# Minibinder variants against a Chthonomonas calidirosea CBS-domain protein

The target is a predicted transcriptional regulator with C-terminal CBS domains from Chthonomonas calidirosea, possibly represented here by a single domain.

Target sequence: MYVRELIRTHIPTASPEMSLQEVLDIMDIHQLVLVPIVRHDGTLLGTFGEENIERLLKEPSDTSAQQNDIALLINRDIPVLKEESSVEEAIGYVQRHGCHRLVVVDDKGKVVGLVSIVDIYRAKLGEKNARE

Starting binder: SSSRRSLSRRVLRTIFRIIVRVIMRTGNRNEALREKAYRAVEMLLRGEDPREIAEALLEVLESLLEELKDERGSEDYQEVRRARQRLREELAQ

Co-folded model of the target and the binder:
């Protein structure tokens, strides 16, 4: 089974030039826990989510100088899937990184969507039952 | 007790994001307050009980209002005050 069968597409994204306020608004309006951060051509730079917010709250006050531009606050070293990635590859990333959502990109590195750990495991359970 | 709507994770996240905006905009350096705030986000991340998350958020809102007491006319103060009122109403119903 391939990841493309589980992708949530047409998800909101943000740009690195956005302020923290603008990104928080996107997350609130769309009820997102994670937002892909993309260049103008749609290529993935990283993510911003509730784990970034936790880190912001733990950091010393000198992080306040960065609050108008999220580029220094985003997670850049993230696991990324392709549409043709296997569900087994996705499970491997979940196990190694403890992530609950994974970004999916195309061959040009442009964001296609997200997959969730719940949907990955639900698909594996359904696949096992169909074989039996 | 509270209704499913009044303690939805959506409302709690909205209120939490107000807290984060105010903390960052004011450059808040109160260590105890910031600790209460990041503990509330940890509870959200772990999927803990919405009522417990709401009570944690109320403590942060009360602390923010105390820190902003000399700025009662500010938009930050008013936003936090409205968030506290909203959360109190949700917990009471």
């Amino acid at each position: 089974m391939y990841v493309r069968e589980l992708i949530r597409t047409h998800i909101p994204t943000a740009s690195p030039e956005m302020s923290l306020q603008e990104v928080l608004d996107i997350m609130d309006i769309h009820q997102l826990v994670l937002v892909p951060i993309v260049r103008h051509d749609g290529t993935l730079l990283g993510t911003f989510g509730e784990e970034n917010i936790e880190r912001l709250l733990k950091e010393p006050s000198d992080t306040s100088a960065q609050q108008n531009d999220i580029a220094l606050l985003i997670n850049r070293d993230i696991p990324v899937l392709k549409e043709e990635s296997s569900v087994e590859e996705a499970i491997g990333y979940v196990q190694r990184h403890g992530c609950h959502r994974l970004v999916v990109v195309d061959d040009k590195g442009k964001v296609v969507g997200l997959v969730s750990i719940v949907d990955i495991y639900r698909a594996k359970l359904g696949e096992k039952n169909a074989r039996e | 007790s509270s209704s499913r709507r009044s303690l939805s994770r959506r409302v709690l996240r909205t209120i939490f994001r107000i807290i984060v905006r105010v903390i960052m905009r004011t450059g808040n350096r109160n260590e105890a307050l910031r600790e209460k705030a990041y503990r509330a986000v940890e509870m959200l991340l772990r999927g803990e009980d919405p009522r417990e998350i709401a009570e944690a958020l109320l403590e942060v809102l009360e602390s923010l209002l105390e820190e902003l007491k000399d700025e009662r006319g500010s938009e930050d103060y008013q936003e936090v005050r409205r968030a506290r009122q909203r959360l109190r109403e949700e917990l009471a119903q």

All structures and binding outcomes here come from computation, not measurement.

## Variant 1

If the starting binder takes on R13P, V20A, R21Y and R29F, its engagement with the target will likely be severely impaired. No reliable complex emerges. In the parent sequence, helix 1 residues R13 and R21 form salt bridges with target E50 and D25, while V20 rests against target I53. The swaps remove both charges, shrink a hydrophobic contact and put a proline inside a helix, any of which could matter.

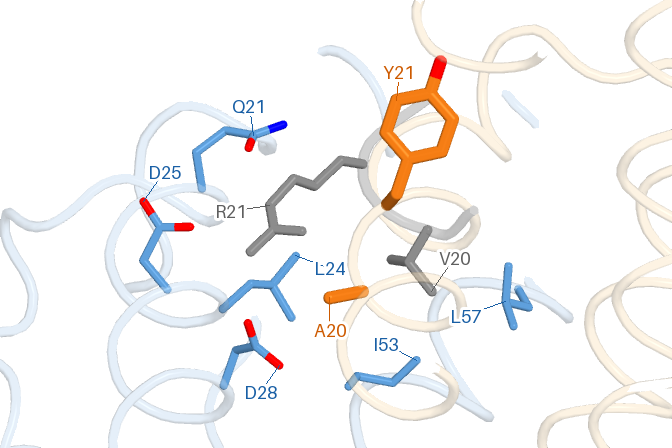
V20A and R21Y are laid onto the parent's pose near target Q21, L24, D25 and I53, with old side chains gray, new ones orange and target residues blue. The close-ups each come from a single predicted structure, whose polar contacts are dashed; the text counts only contacts that most of the models share.

## Variant 2

Engineered into the parent sequence, R10L and I23V sharply loosen predicted binding. In helix 1 of the parent, R10 lies against target Q31 and I23 against target L57. Leucine is a less natural neighbor for glutamine, and valine has less reach than isoleucine. Still, with the variant's placement uncertain, these modest contacts do not explain so large a drop.

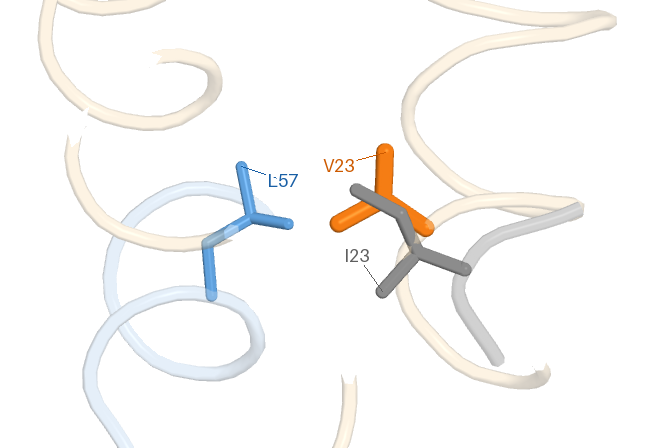
I23V is overlaid on the parent's pose beside target L57.

## Variant 3

The combination of I23L, R29Q, Y38W and L45Y is predicted to reduce affinity. On binder helix 2, W38 keeps the tyrosine's contacts with target L57 and K58 and adds E54. However, binder L23 only grazes target L57, and Y45 exchanges the leucine's fit against target E50 and E51 for glancing contacts. Q29, in the binder's loop, merely brushes the target. Looser packing at 23 and 45 may outweigh the tryptophan's extra reach.

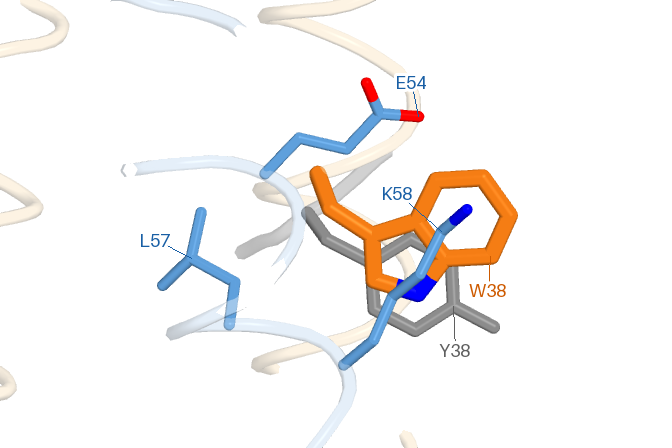
Y38W is shown with target E54, L57 and K58.

## Variant 4

With R17N, M24T, Y38D and E42Q, predicted binding weakens greatly, and the binder has no dependable placement. The parent's R17 reaches from helix 1 to hydrogen-bond with the backbone of target M27 and L32 and pair with target E50. Asparagine is probably too short for that job. The swaps also put polar groups where binder M24 and Y38 meet target leucines, and remove binder E42's salt bridge to target K58.

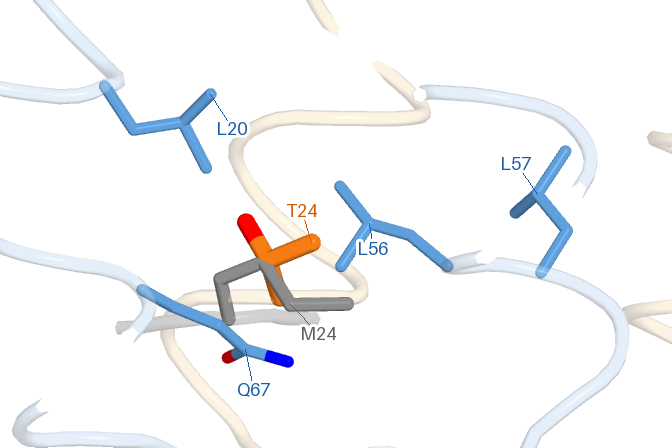
M24T is shown among target L20, L56, L57 and Q67.

## Variant 5

If the binder takes on R17E, V20A, R21S and R34F, its engagement will likely be badly impaired. The modelling finds no convincing complex. Binder E17 would bring a negative charge toward target E50, and S21 cannot keep the salt bridge to target D25. On helix 2, the parent's R34 hydrogen-bonds to the backbone of target L56, L57 and E59, which a phenylalanine side chain cannot do. With binder V20 also trimmed, no single cause stands out.

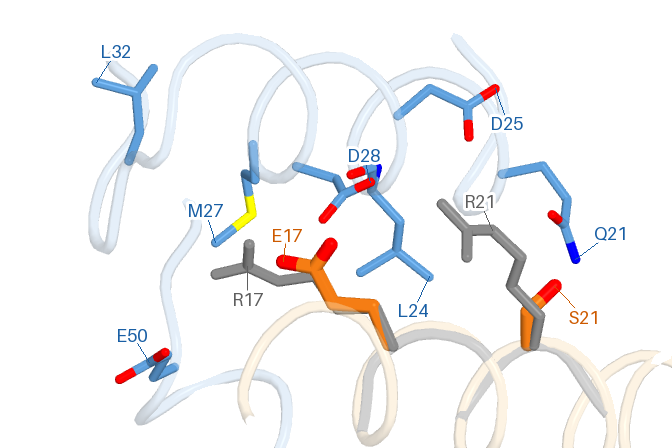
R17E and R21S are superimposed on the parent's pose near target Q21, D25, M27, L32 and E50.

## Variant 6

Introduced into the parent sequence, R13Y, M24L, Y38V and L45F loosen modelled binding. Binder Y13 lies against target Q31 and V33 but gives up the salt bridge to E50. Binder L24 touches only target L56, where methionine also reached L20 and L57. V38 keeps its predecessor's partners, and F45 shifts from target E51 to V33. Unchanged binder residues F16, R17 and V41 lose contacts too, suggesting that both helices sit less well.

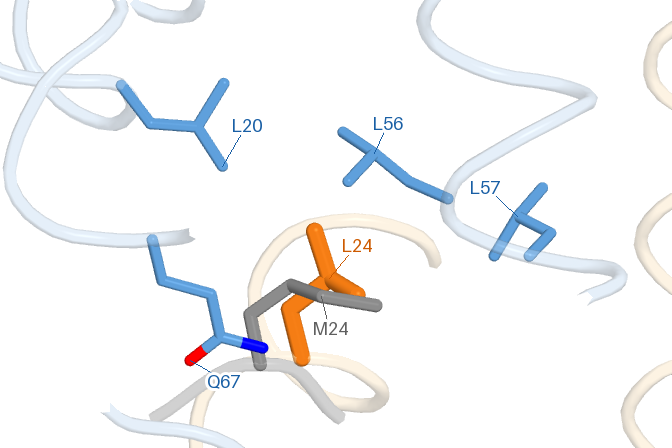
M24L is shown with target L20, L56, L57 and Q67.

## Variant 7

The R17I, G27H and R34F variant is expected to have lower affinity. Binder I17 nestles against target L24, M27 and D28, and F34 against target L57 and P60, while H27 makes no lasting contact. Both arginines' hydrogen bonds to the target backbone disappear, as does the salt bridge to target E50. Binder R21 gains a bridge to target D28, but this and the new hydrophobic contacts apparently fall short of replacing the lost polar ones.

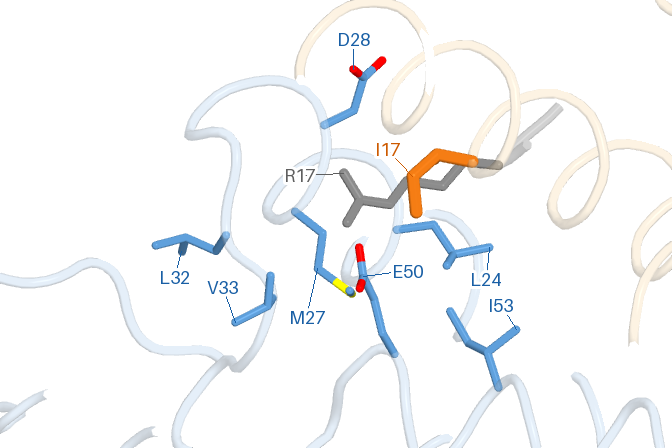
R17I is shown near target L24, M27, D28, L32 and E50.

## Variant 8

With R25L, R34E, E42D and L45K, predicted binding falls steeply and no trustworthy pose remains. Binder R25 only skims the target in the parent, so R34E is a likelier suspect. Glutamate cannot donate the arginine's hydrogen bonds and would be repelled by backbone carbonyl oxygens. The swaps at binder 42 and 45 also alter the surface facing target E50, E51 and E54, so the cause is unresolved.

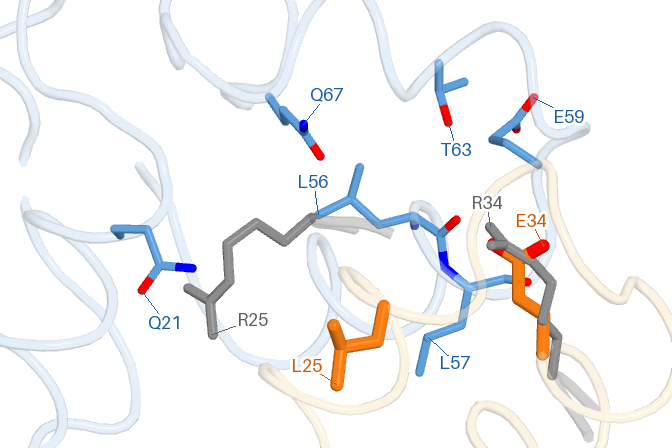
R34E and R25L are placed on the parent's pose near target Q21, L56, L57, E59 and Q67.

## Variant 9

If the binder takes on E31P and L45K, its engagement will likely be enhanced. Binder K45 exchanges the leucine's packing against target E50 and E51 for a salt bridge with target E54, a sensible match for this acidic patch. Binder position 31 stays off the interface, though proline might steady the start of helix 2. Either swap could be responsible. Binder R17 loses its hydrogen bond to the target M27 backbone. Both swaps are kept, and this variant becomes the parent sequence.

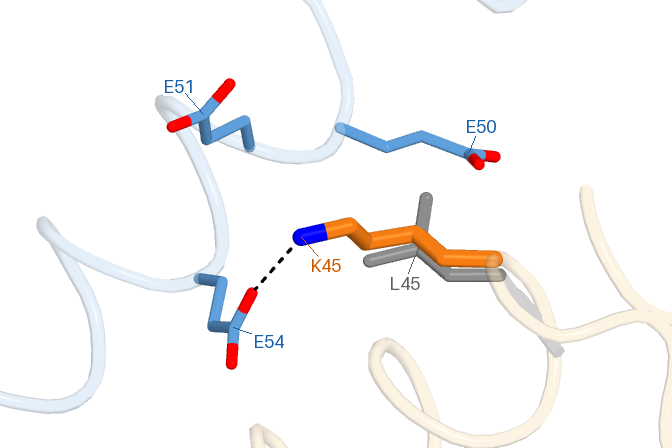
L45K is shown beside target E50, E51 and E54.

## Variant 10

Built into the new parent sequence, R10K, R17E, R29N and K45E drastically loosen predicted binding, leaving the complex undefined. Binder R17, R29 and K45 form salt bridges in the parent with target E50, D62 and E54, respectively. The swaps remove all these pairings and aim glutamates at an already acidic surface. Repulsion is a more plausible cause than the conservative change at binder position 10.

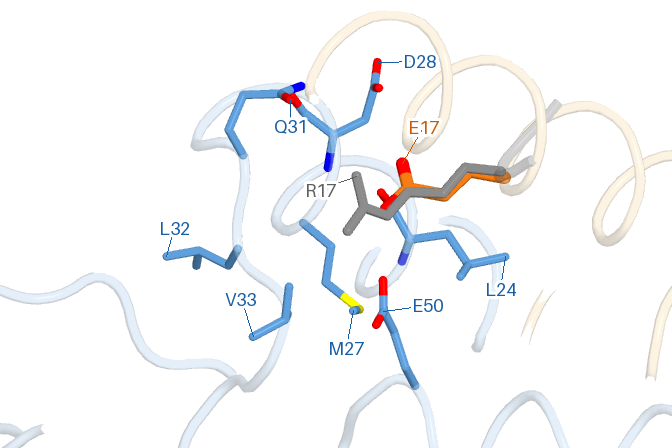
R17E is overlaid on the parent's pose near target M27, D28, L32 and E50.

## Variant 11

Together, T14I, R29L and R34K are predicted to be strongly affinity-reducing, and the binding mode is uncertain. Isoleucine lacks the hydroxyl with which binder T14 can hydrogen-bond to target D28, and L29 cannot pair with target D62. Binder K34 stays positive, but a single amino group may not reproduce arginine's broad hydrogen bonding to the backbone of target L56 and L57.

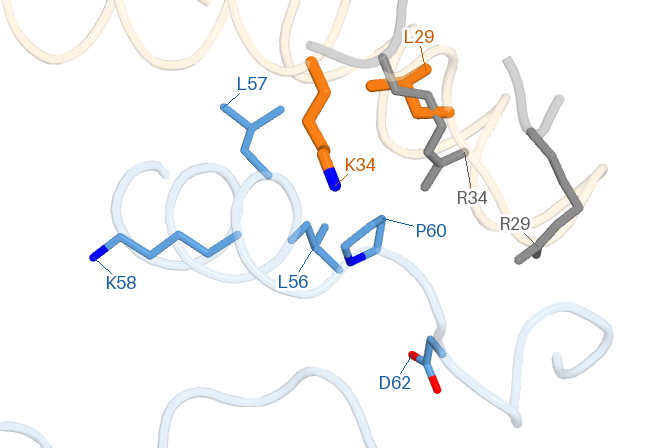
R34K and R29L are shown near target L56, L57, P60 and D62.

## Variant 12

With R10E, R29F and E42L, computed binding weakens. Binder E10 makes only faint contact with target Q31, and F29 leans on target S61 instead of pairing with D62. Binder L42 removes a negative charge near target E54 but scarcely reaches that residue. Binder R34 also loses its hydrogen bond to the target L57 backbone, so the lost polar contacts may outweigh any relief from repulsion.

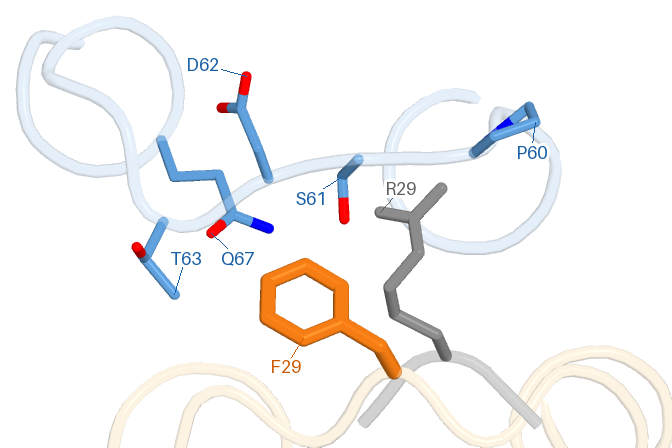
R29F is shown near target P60, S61 and D62.

## Variant 13

Should the binder take on R10K, M24V and Y38A, its engagement will likely be strengthened. Binder K10 still meets target Q31, but V24 retains only target L20 and A38 only target K58. Binder R17 also loses its salt bridge to target E50. These thinner contacts do not explain the gain, although smaller side chains might let the helices settle more comfortably. All three swaps carry forward into the parent sequence.

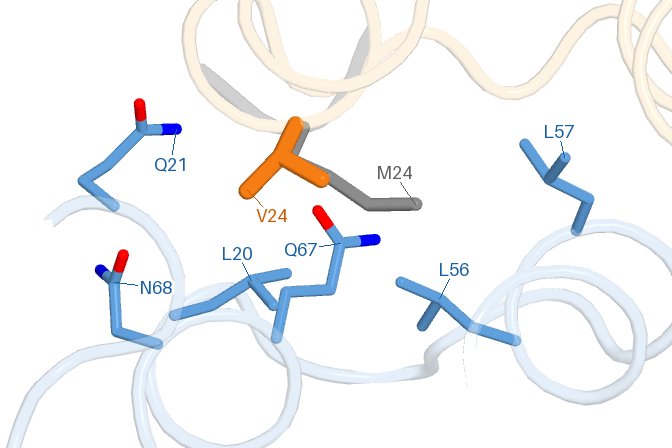
M24V is shown near target L20, Q21, L56 and L57.

## Variant 14

Engineered into this parent sequence, K10A, G27P, R29Y and R34E greatly loosen predicted binding. The binder cannot be placed with confidence. R34E again removes the side chain that hydrogen-bonds to the backbone of target L56 and L57. Alanine at binder 10 may not reach target Q31, and replacing a flexible glycine with proline could distort the binder's loop.

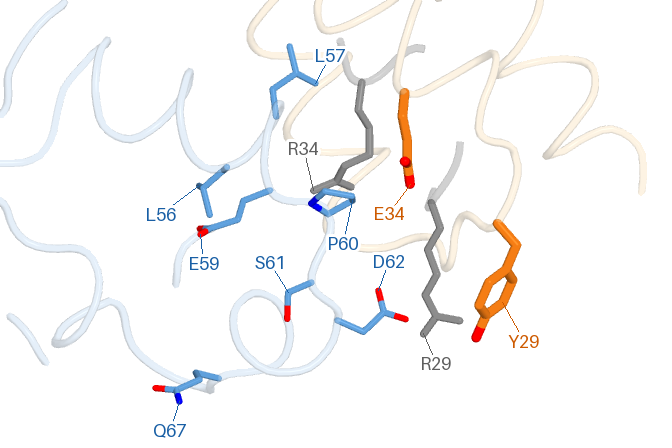
R34E and R29Y are shown near target L56, L57, P60 and D62.

## Variant 15

For the modelled complex, K10R, R25E and A37F bring a large loss of affinity, with no credible pose. K10R simply restores the starting residue, which makes the other swaps more suspect. Binder A37 sits directly against target L57, where a phenyl ring may have no room. R25E replaces a hydrogen-bond partner of target Q21 and adds negative charge against an acidic target.

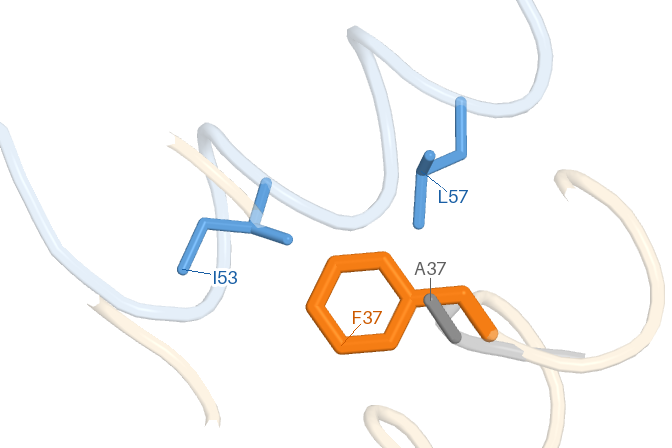
A37F is shown beside target I53 and L57.

## Variant 16

With V20Q, R21E and E42K, predicted binding weakens dramatically, and no settled complex is found. Binder V20 lies against target L24 and I53, a hydrophobic site where glutamine's amide would be poorly satisfied. R21E turns the attraction to target D25 into likely repulsion. Binder K42 could in principle pair with target E54, but any benefit is hidden in this combination.

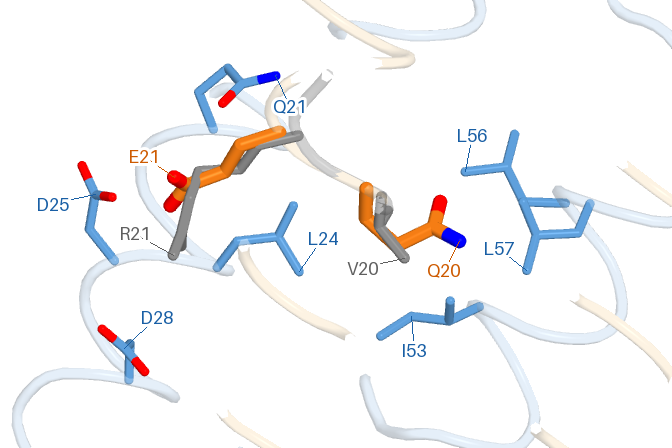
R21E and V20Q are laid over the parent's pose near target Q21, L24, D25 and I53.

## Variant 17

If the binder takes on R5G, K10N, R25A and K45M, its engagement will likely be enhanced. Binder M45 gives up salt bridges to target E51 and E54 and instead lies along E50, E51 and E54. Its flexible, nonpolar chain may suit the hydrocarbon stems of these glutamates. Binder N10 stays against target Q31, A25 loses the hydrogen bond to target Q21, and position 5 remains off the interface. Binder T14 and A38 gain packing against target D28 and L57, respectively. Credit cannot be divided among the swaps, and all four join the parent sequence.

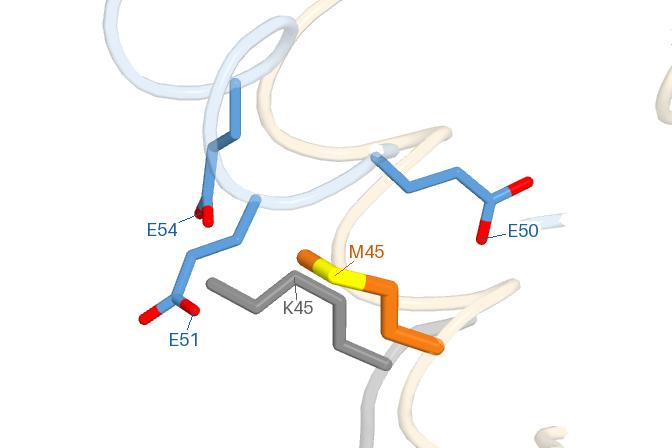
K45M is shown against target E50, E51 and E54.

## Variant 18

Added to the parent sequence, R13H, A38R and E42H loosen predicted binding. Binder H13 hydrogen-bonds to target E50 but loses the arginine's salt bridge and its contact with target V33. Binder R38 and H42 both engage target E54, while M45 loses its hold there and R38 brings a positive charge close to target K58. The new polar contacts may come at the price of crowding and repulsion.

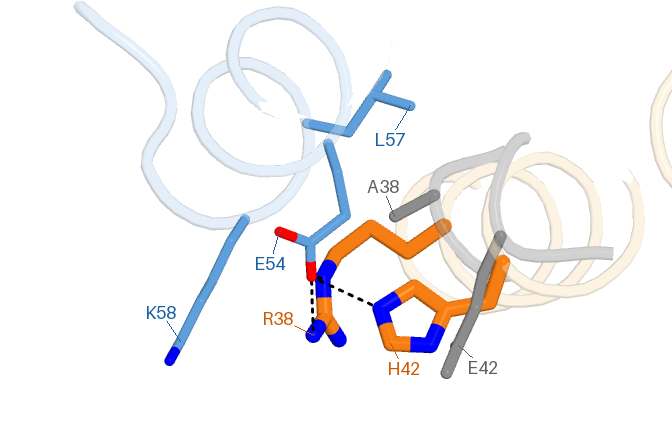
A38R and E42H are shown with target E54, L57 and K58.

## Variant 19

The V20K, A38L and M45Q variant is predicted to reduce affinity severely, and its position on the target is unresolved. Binder K20 would push a charge against hydrophobic target L24 and I53, a plausible main cause. L38 also adds bulk beside target L57 and K58, and Q45 makes the side chain facing the target's glutamates more polar.

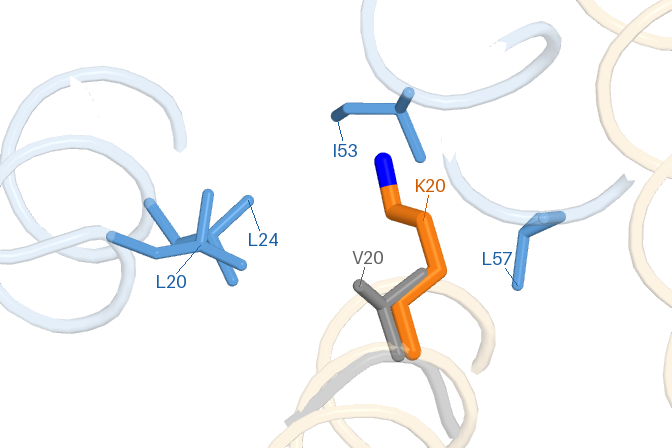
V20K is superimposed on the parent's pose near target L20, L24, I53 and L57.

## Final design

Variant 17 is the best overall, with a confidently modelled interface and far better predicted binding than the start. It carries R5G, R10N, M24V, R25A, E31P, Y38A and L45M.

Final binder: SSSRGSLSRNVLRTIFRIIVRVIVATGNRNPALREKAARAVEMLMRGEDPREIAEALLEVLESLLEELKDERGSEDYQEVRRARQRLREELAQ

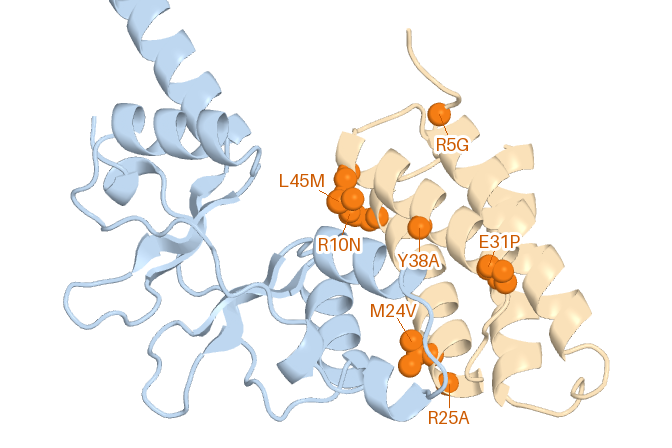
The final complex shows the target in pale blue and the binder in pale orange, with side chains that differ from the start as orange spheres.

## What the target wants from a binder

The predictions favor a hydrophobic center, with binder F16, V20, I23, V24 and A37 covering target L20, L24, I53 and L57. Around it they favor arginines: binder R13 pairing with target E50, R17 engaging D28 and the L32 backbone, R21 hydrogen-bonding to Q21, and R34 holding the backbone of L56 and L57. Binder T14 adds a hydrogen bond to target D28. Every variant that replaces one of these arginines, or V20, fares worse, although swaps always come in groups and individual roles remain inferences.

The better-predicted designs have lysine or methionine at binder 45, facing target E50, E51 and E54, and the best has alanine at 38 and asparagine at 10. The predictions argue against acidic residues at binder 17, 21, 34 and 45, polar or charged ones at 20, and bulk at 37. Extra contacts alone are a poor guide, since several variants gain them while predicted binding falls.